Client: The target is a Halobacterial output domain-containing protein from Haloarcula, possibly just one domain of it.

Target sequence: MNRKSTRTRSGERSVSATVVSAVADYKGVNEFALDRALYNVIDPDALDNLFKQSRGVVRFDYLDCIVAVNQDGVVTVSSEGDCG

Starting nanobody, numbered sequentially: QVQLVESGGGLVQAGGSLRLSCAASGRTDSIKAMGWFRQAPGKEREIVGAIALKGKVIYYADSVRGRVTISRDYAQNTVYLQMNSLKPEDTAVYYCAAGLDGGGPPIGDVDRYKYWGQGTQVTVSS

In silico complex, binder last:
């Protein structure tokens, strides 16, 4: 079974904040326990603004996980190898 | 300045696969994003997908979701578009584009891209 989890953006929470939460949930840790390295991988403001006028999916590696986000704020986290 | 050259286009049957290449030359150290766009006759140019070179962030448009993969050869300054499960609706001229600045429009926005290749025709027959 592929290791994956899905979380949908809710309320006024940003897409980037949803990504951090989804990865924390996938790893089974509190999101404050994560090394906050998202800025080293992607510009969070660019991620949040991408879907204002575009439809599609963004894929990137974050904390050894594969992260995918679509225009509806659906975040999918899976393992390229071992997300740990 | 930056020069972009596309290759790999051609005629392919529906359900087939094709790999496009975009070789960048010139001041390639200034490139911050590379994108693939396509334009069918009578339609607006639309994004297919793009890669922001910082962080290897890849965007795919909804129209090609699950059927394309963008990859990069850092040593050769080349970006690839692997297209699978091709449909007649994918018939278009495919363009490679490059954006220089880290700020400005998102990588999915055509206005991000300042340099464009000449295009390569992809034709998918039924």
């Amino acid at each position: 079974m592929n290791r994956k989890s899905t979380r949908t953006r809710s309320g006024e929470r940003s897409v980037s904040a949803t990504v951090v939460s989804a990865v924390a949930d996938y790893k089974g840790v509190n999101e404050f326990a994560l090394d906050r390295a998202l800025y080293n991988v992607i510009d969070p403001d660019a991620l949040d603004n991408l879907f204002k006028q575009s439809r599609g999916v963004v894929r990137f590696d974050y904390l050894d996980c594969i992260v995918a986000v679509n225009q509806d704020g659906v975040v999918t986290v899976s393992s390229e190898g071992d997300c740990g | 300045q930056v020069q972009l050259v596309e290759s790999g286009g051609g005629l392919v049957q529906a359900g087939g696969s094709l790999r496009l290449s975009c070789a960048a030359s010139g001041r390639t150290d200034s490139i911050k994003a590379m994108g693939w766009f396509r334009q069918a006759p009578g339609k607006e140019r639309e994004i297919v997908g793009a890669i922001a070179l910082k962080g290897k962030v890849i965007y795919y448009a909804d129209s090609v979701r699950g059927r394309v993969t963008i990859s990069r050869d850092y040593a050769q300054n080349t970006v690839y578009l692997q297209m699978n499960s091709l449909k007649p609706e994918d018939t278009a001229v495919y363009y490679c584009a490059a954006g220089l600045d880290g700020g400005g429009p998102p990588i999915g926005d055509v206005d991000r891209y300042k340099y464009w290749g000449q295009g390569t025709q992809v034709t998918v027959s039924s």

Consultant: All structures and binding effects here are computed estimates, untested by experiment.

Client: Should the nanobody's Ile58→Leu/Gly108→Thr go into affinity maturation?

Consultant: No; predicted binding drops. Ile58 in CDR2 forms a backbone hydrogen bond with target Arg59, while Gly108 in CDR3 grazes target Leu50 and Ser54. The variant has no reliable pose, and either substitution could be responsible.

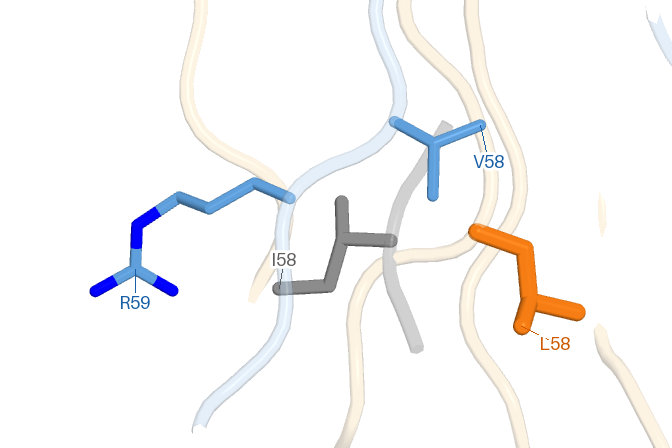
Ile58→Leu on the parent's pose near target Val58 and Arg59, with old side chains gray, new ones orange and target residues blue. Each close-up shows one of several predicted models, with close polar atoms joined by dashes; the description keeps to bonds found in a majority of the models.

Client: Is Lys56→Leu better, worse or a tie?

Consultant: Worse, by prediction. This CDR2 lysine only brushes target Arg59 and Phe60, yet with leucine the model finds no convincing placement. Such light contacts don't explain the loss.

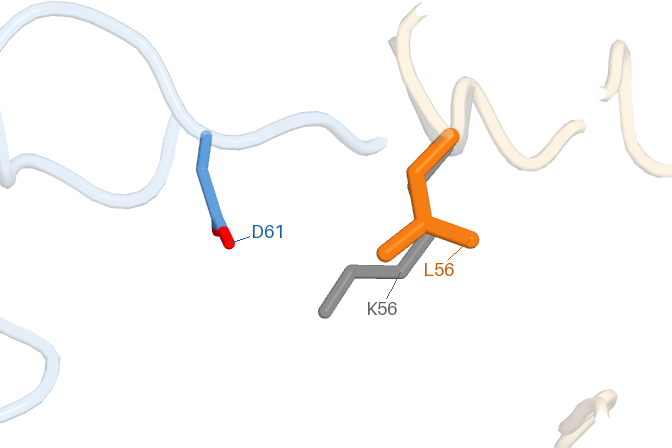
Lys56→Leu on the parent's pose, beside target Asp61.

Client: Does Tyr59→Asn/Asp109→Arg make a weaker or stronger partner?

Consultant: Weaker, the model suggests, with no dependable pose. Tyr59 in CDR2 rests against target Leu50, Arg55, Gly56 and Val58 and hydrogen-bonds to the Arg55 backbone; Asp109 in CDR3 has no lasting contact. Losing the ring is the likelier cause, though the charge reversal may contribute.

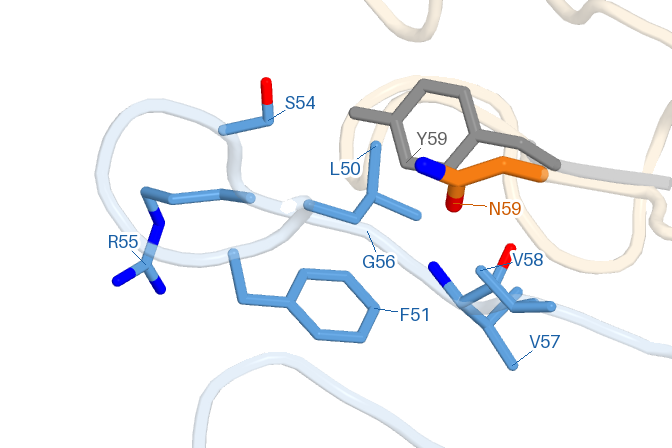
Tyr59→Asn on the parent's pose, among target Leu50, Arg55, Gly56 and Val58.

Client: Is Tyr59→Asp/Gly108→Phe worth taking forward?

Consultant: No; it is expected to undermine binding, and its placement is uncertain. Aspartate probably suits the ring's largely nonpolar site poorly, but phenylalanine might also crowd target Leu50 and Ser54.

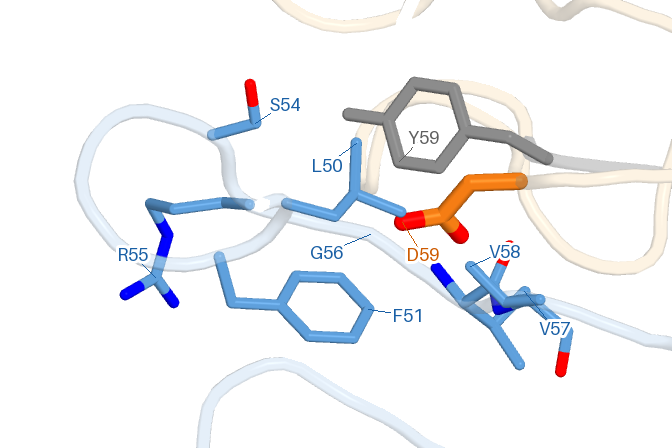
Tyr59→Asp on the parent's pose, facing target Leu50, Arg55 and Val58.

Client: How would you tag Lys54→Asn?

Consultant: Worse, as modelled. Lys54 in CDR2 just reaches target Asn40 and Val41, and the variant lacks a trustworthy pose. The contacts offer no clear reason.

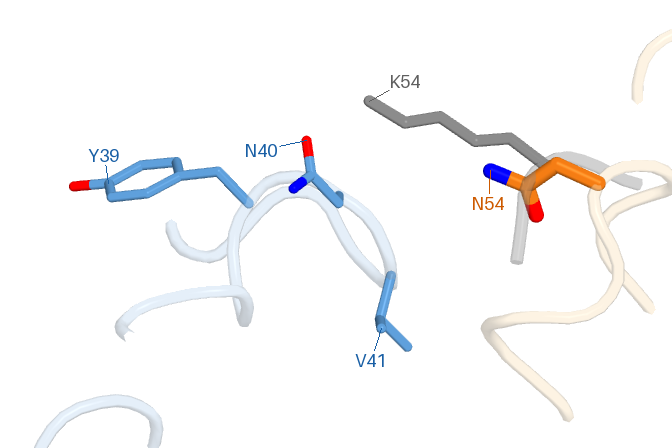
Lys54→Asn on the parent's pose, near target Tyr39, Asn40 and Val41.

Client: Is Pro106→Ile/Asp109→Ser weaker or stronger?

Consultant: Neither, by prediction. Pro106 in CDR3 leans on target Leu50, whereas isoleucine merely skims target Ala46, and position 109 stays unengaged. The proline's contact seems dispensable here, and the parent sequence stays.

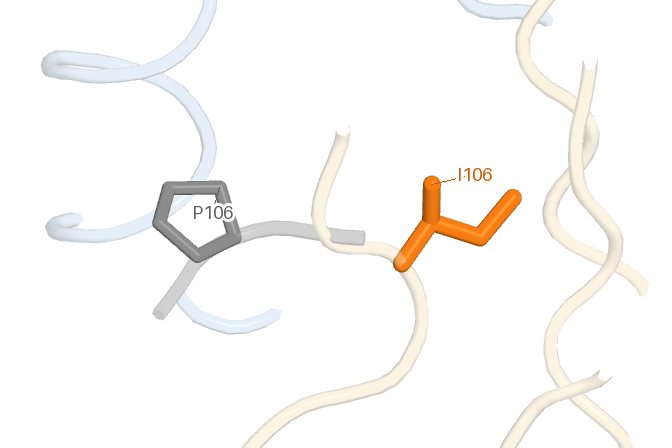
Pro106→Ile with the parent laid onto the new pose, and no target residue close enough to draw.

Client: Should Ile58→Glu/Tyr59→Lys advance?

Consultant: No; computed binding falls and no clear pose emerges. Two charges replace the isoleucine paired with target Arg59 and the ring covering target Leu50 and Val58. That plausibly disrupts CDR2's docking, though the effects can't be separated.

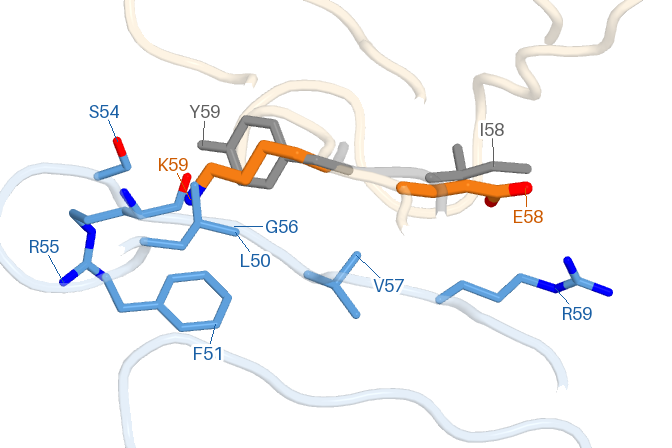
Ile58→Glu/Tyr59→Lys on the parent's pose, near target Leu50, Arg55 and Arg59.

Client: Better, worse or tie for Gly104→Leu?

Consultant: Far better, by prediction, and it becomes the parent sequence. Neither residue holds a steady target contact at this stage, so contacts don't explain the gain. Replacing a glycine may restrain the flexible CDR3 loop.

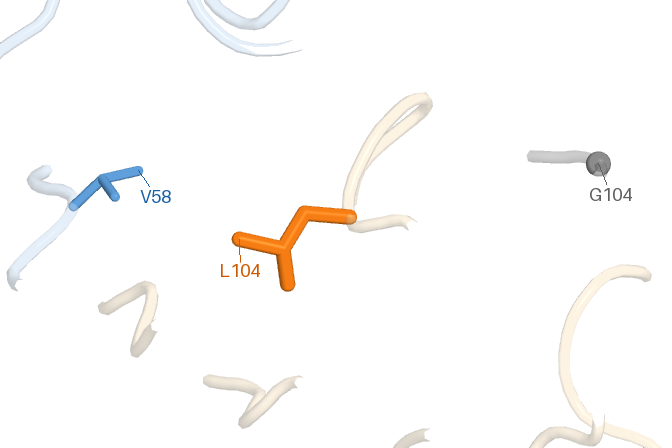
Gly104→Leu near target Val58, with the parent laid onto the new pose.

Client: Is Tyr59→Glu/Ile107→Tyr a weaker or stronger partner?

Consultant: Much weaker, the model indicates, with no credible pose. In the parent sequence, Tyr59 covers target Arg55, Gly56 and Val58, and Ile107 in CDR3 meets target Leu50. Adding charge at one site and bulk at the other could spoil either fit.

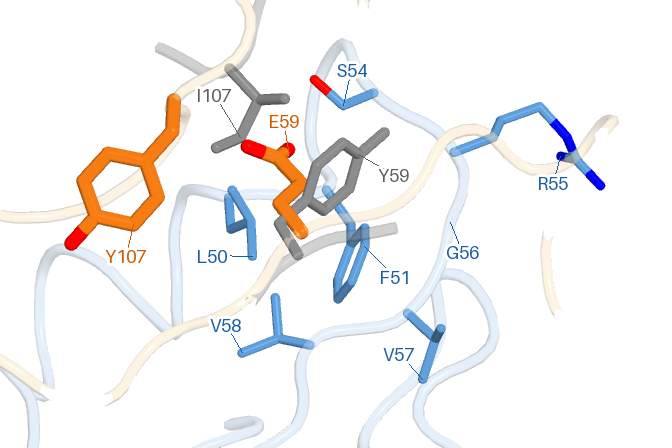
Tyr59→Glu/Ile107→Tyr on the parent's pose, around target Leu50, Arg55 and Val58.

Client: Does Val57→Gln belong in the maturation round?

Consultant: No; it is predicted to weaken binding. The binder's Val57, in CDR2, sits against target Ile42 and Phe60. Glutamine keeps both contacts and adds a hydrogen bond to the target's Val41 backbone, which perhaps fails to repay the cost of placing a polar amide on a greasy patch.

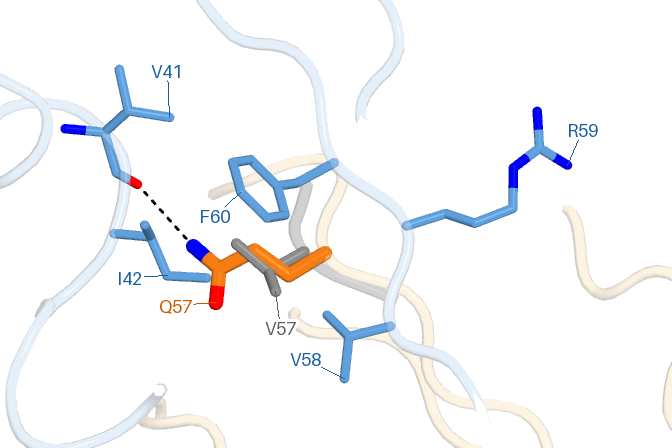
Val57→Gln beside target Val41, Ile42 and Phe60.

Client: Which tag fits Gly103→Asn/Pro105→Ala?

Consultant: Better, as modelled, so both join the parent sequence. In CDR3, Pro105 meets only target Ala46, while alanine also reaches target Asn49 and Leu50. Asn103 grazes Ala46, where glycine had no steady contact. The loop may settle closer to this target helix, but neither substitution can take sole credit.

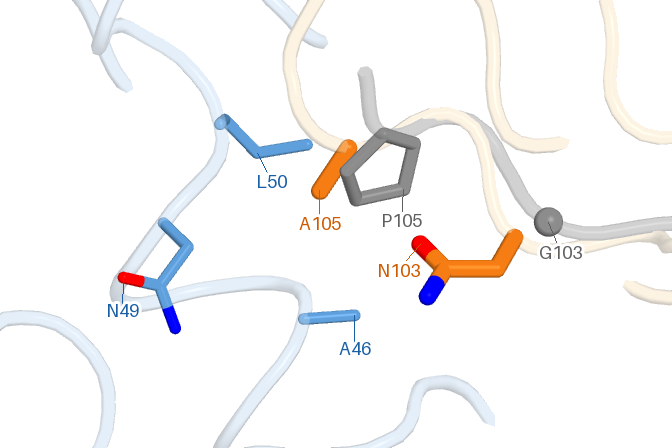
Gly103→Asn/Pro105→Ala against target Ala46, Asn49 and Leu50.

Client: Weaker or stronger with Ala105→Tyr?

Consultant: Neither, in the predictions. Tyrosine retains alanine's contacts and extends to target Gln53. There seems to be room for a ring but no reward, so alanine stays.

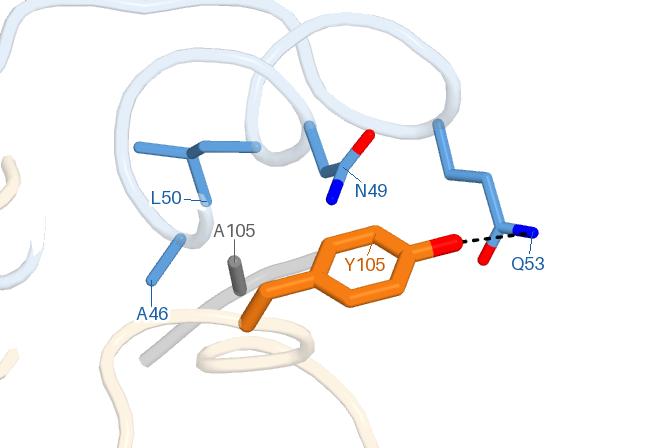
Ala105→Tyr alongside target Ala46, Asn49, Leu50 and Gln53.

Client: Should Tyr59→Phe go forward?

Consultant: Optional; predicted binding is about the same. Phenylalanine loses the hydrogen bond to the target's Arg55 backbone, but still lies against target Phe51, Arg55, Gly56 and Val58, and adds target Val57. The ring seems to matter more than the hydroxyl. The parent sequence keeps tyrosine.

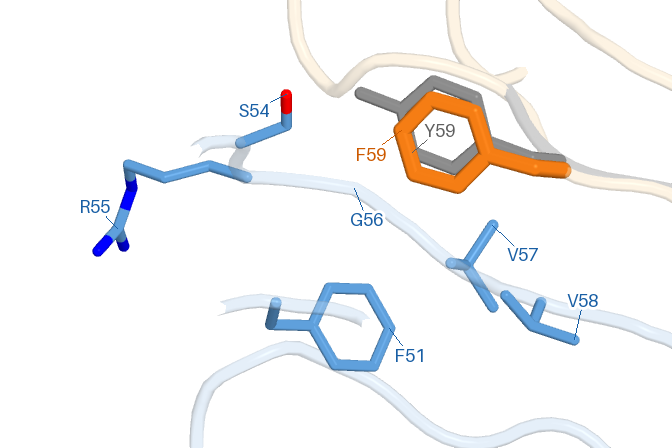
Tyr59→Phe among target Phe51, Arg55, Gly56, Val57 and Val58.

Client: Better, worse or tie for Leu53→Trp/Gly108→Val?

Consultant: Better, by prediction, and both enter the parent sequence. Gly108 only skims target Gln53 and Ser54, whereas valine makes nonpolar contact with target Leu50. Position 53 in CDR2 has no steady contact either way. Elsewhere, the binder's Gly55 gains a backbone hydrogen bond with target Asp61, its Lys56 gains one to target Arg59, and its Ile58 now packs against that arginine. Binder Tyr59 stops packing against target Arg55, and binder Ile107 leaves target Leu50. Tighter CDR2 pairing may explain the gain, with either substitution behind it.

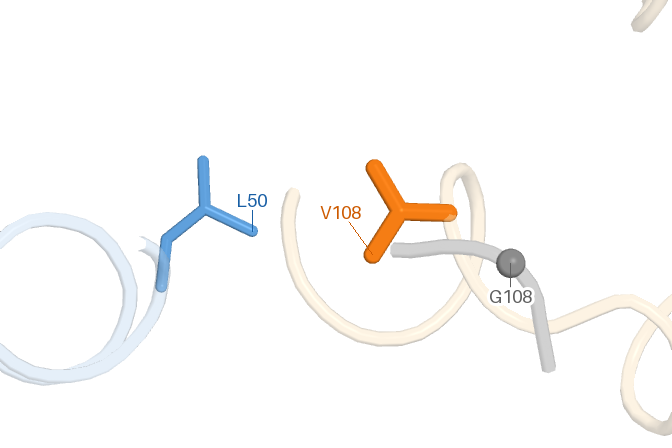
Gly108→Val beside target Leu50, with the parent laid onto the new pose.

Client: Does Ile58→Leu/Tyr59→Phe bind more weakly or strongly?

Consultant: More weakly, the model suggests. Leu58 preserves isoleucine's contacts with target Arg59. Phe59 keeps target Leu50 and adds target Gly56 and Val58, but cannot hydrogen-bond to target Arg55. Binder Lys56 also loses its backbone bond. Since Tyr59→Phe alone was neutral, leucine is suspect, though the parent sequence has changed since then.

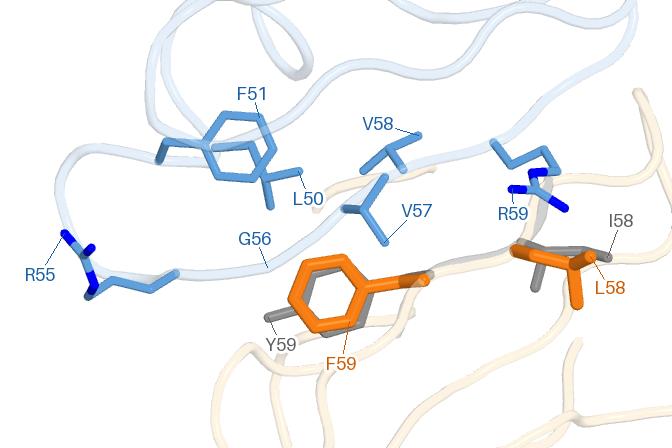
Ile58→Leu/Tyr59→Phe near target Leu50, Arg55, Val58 and Arg59.

Client: Should Leu104→Phe be included in maturation?

Consultant: No; it is expected to impair binding. By now, Leu104 nestles among target Ile42, Ala46, Leu47, Leu50 and Val58. Phenylalanine touches the same residues, but binder Lys56 loses its bond to target Arg59 and binder Ile58 its packing there. The larger ring may nudge CDR2 out of position.

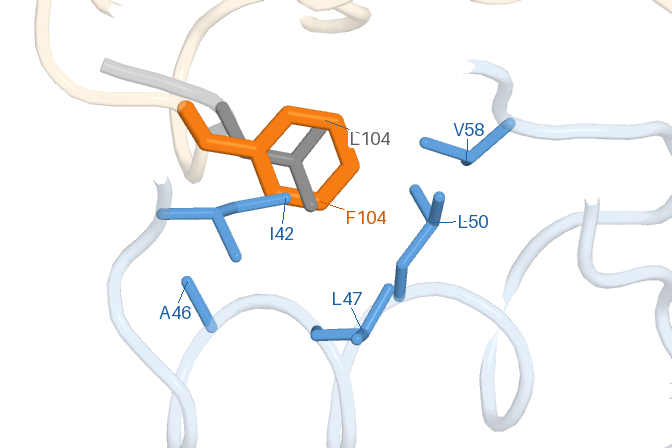
Leu104→Phe among target Ile42, Ala46, Leu47, Leu50 and Val58.

Client: What tag does Ile58→Thr/Tyr59→Phe get?

Consultant: Worse, as computed. Thr58 keeps the backbone bond to target Arg59 but loses the packing, perhaps being too small and polar. Phe59 spreads over target Gly56, Val57 and Val58 while giving up the hydroxyl's bond. The backbone bonds from binder Gly55 and Lys56 also disappear, as does the salt bridge between binder Asp62 and target Arg55. Neither substitution can be blamed alone.

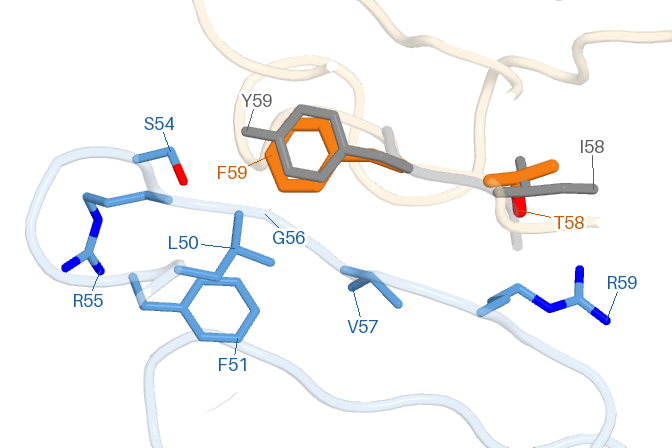
Ile58→Thr/Tyr59→Phe near target Leu50, Arg55, Val57 and Arg59.

Client: Is Gly55→Tyr/Tyr59→Ser weaker or stronger?

Consultant: Far weaker, by prediction, with no reliable pose. Gly55 pairs with the target's Asp61 backbone and may have no room for a ring, while serine cannot cover target Leu50 as Tyr59 does. Either could be responsible.

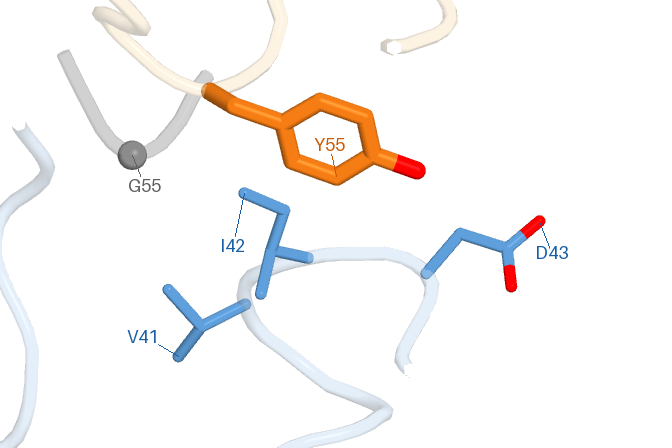
Gly55→Tyr on the parent's pose, near target Val41, Ile42 and Asp43.

Client: Which design comes out best overall?

Consultant: The one carrying Leu53→Trp/Gly103→Asn/Gly104→Leu/Pro105→Ala/Gly108→Val. Its interface is confidently modelled, and it is predicted to bind far better than the starting nanobody.

Final sequence: QVQLVESGGGLVQAGGSLRLSCAASGRTDSIKAMGWFRQAPGKEREIVGAIAWKGKVIYYADSVRGRVTISRDYAQNTVYLQMNSLKPEDTAVYYCAAGLDGNLAPIVDVDRYKYWGQGTQVTVSS

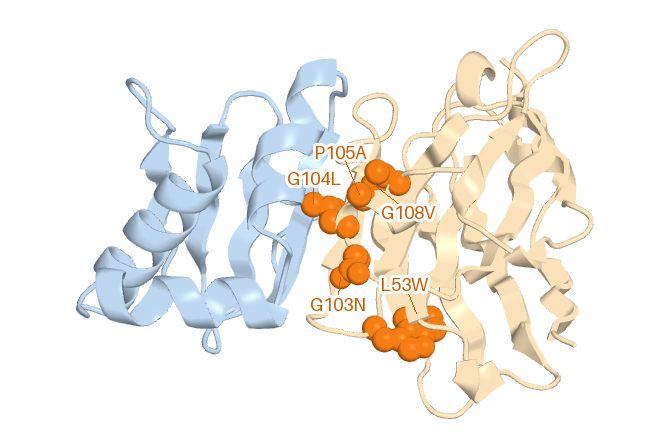
The final complex, with the target pale blue, the binder pale orange and side chains that differ from the start as orange spheres.

Client: What does this target want from a binder?

Consultant: The predictions favor backbone pairing along the target's strand, with nonpolar packing beside it. Binder Gly55, Lys56, Ile58, Tyr60 and Asp62 make backbone hydrogen bonds along the target stretch from Arg55 to Asp61. Binder Asp62 adds a salt bridge to target Arg55, and binder Tyr60 and Arg65 rest on target Val57.

On the binder, they favor valine at 57 against target Ile42 and Phe60, isoleucine at 58, an aromatic ring at 59, and leucine at 104 in the target's hydrophobic patch. Val108 adds contact with target Leu50, though its benefit is never isolated, and position 105 accepts alanine or tyrosine.

They disfavor glutamine at 57, phenylalanine at 104, and the tested replacements for Lys54 and Lys56. Every variant with a nonaromatic residue at 59 also fares worse, though each carries a second substitution. Extra contacts bring no predicted gain when the backbone pairing frays.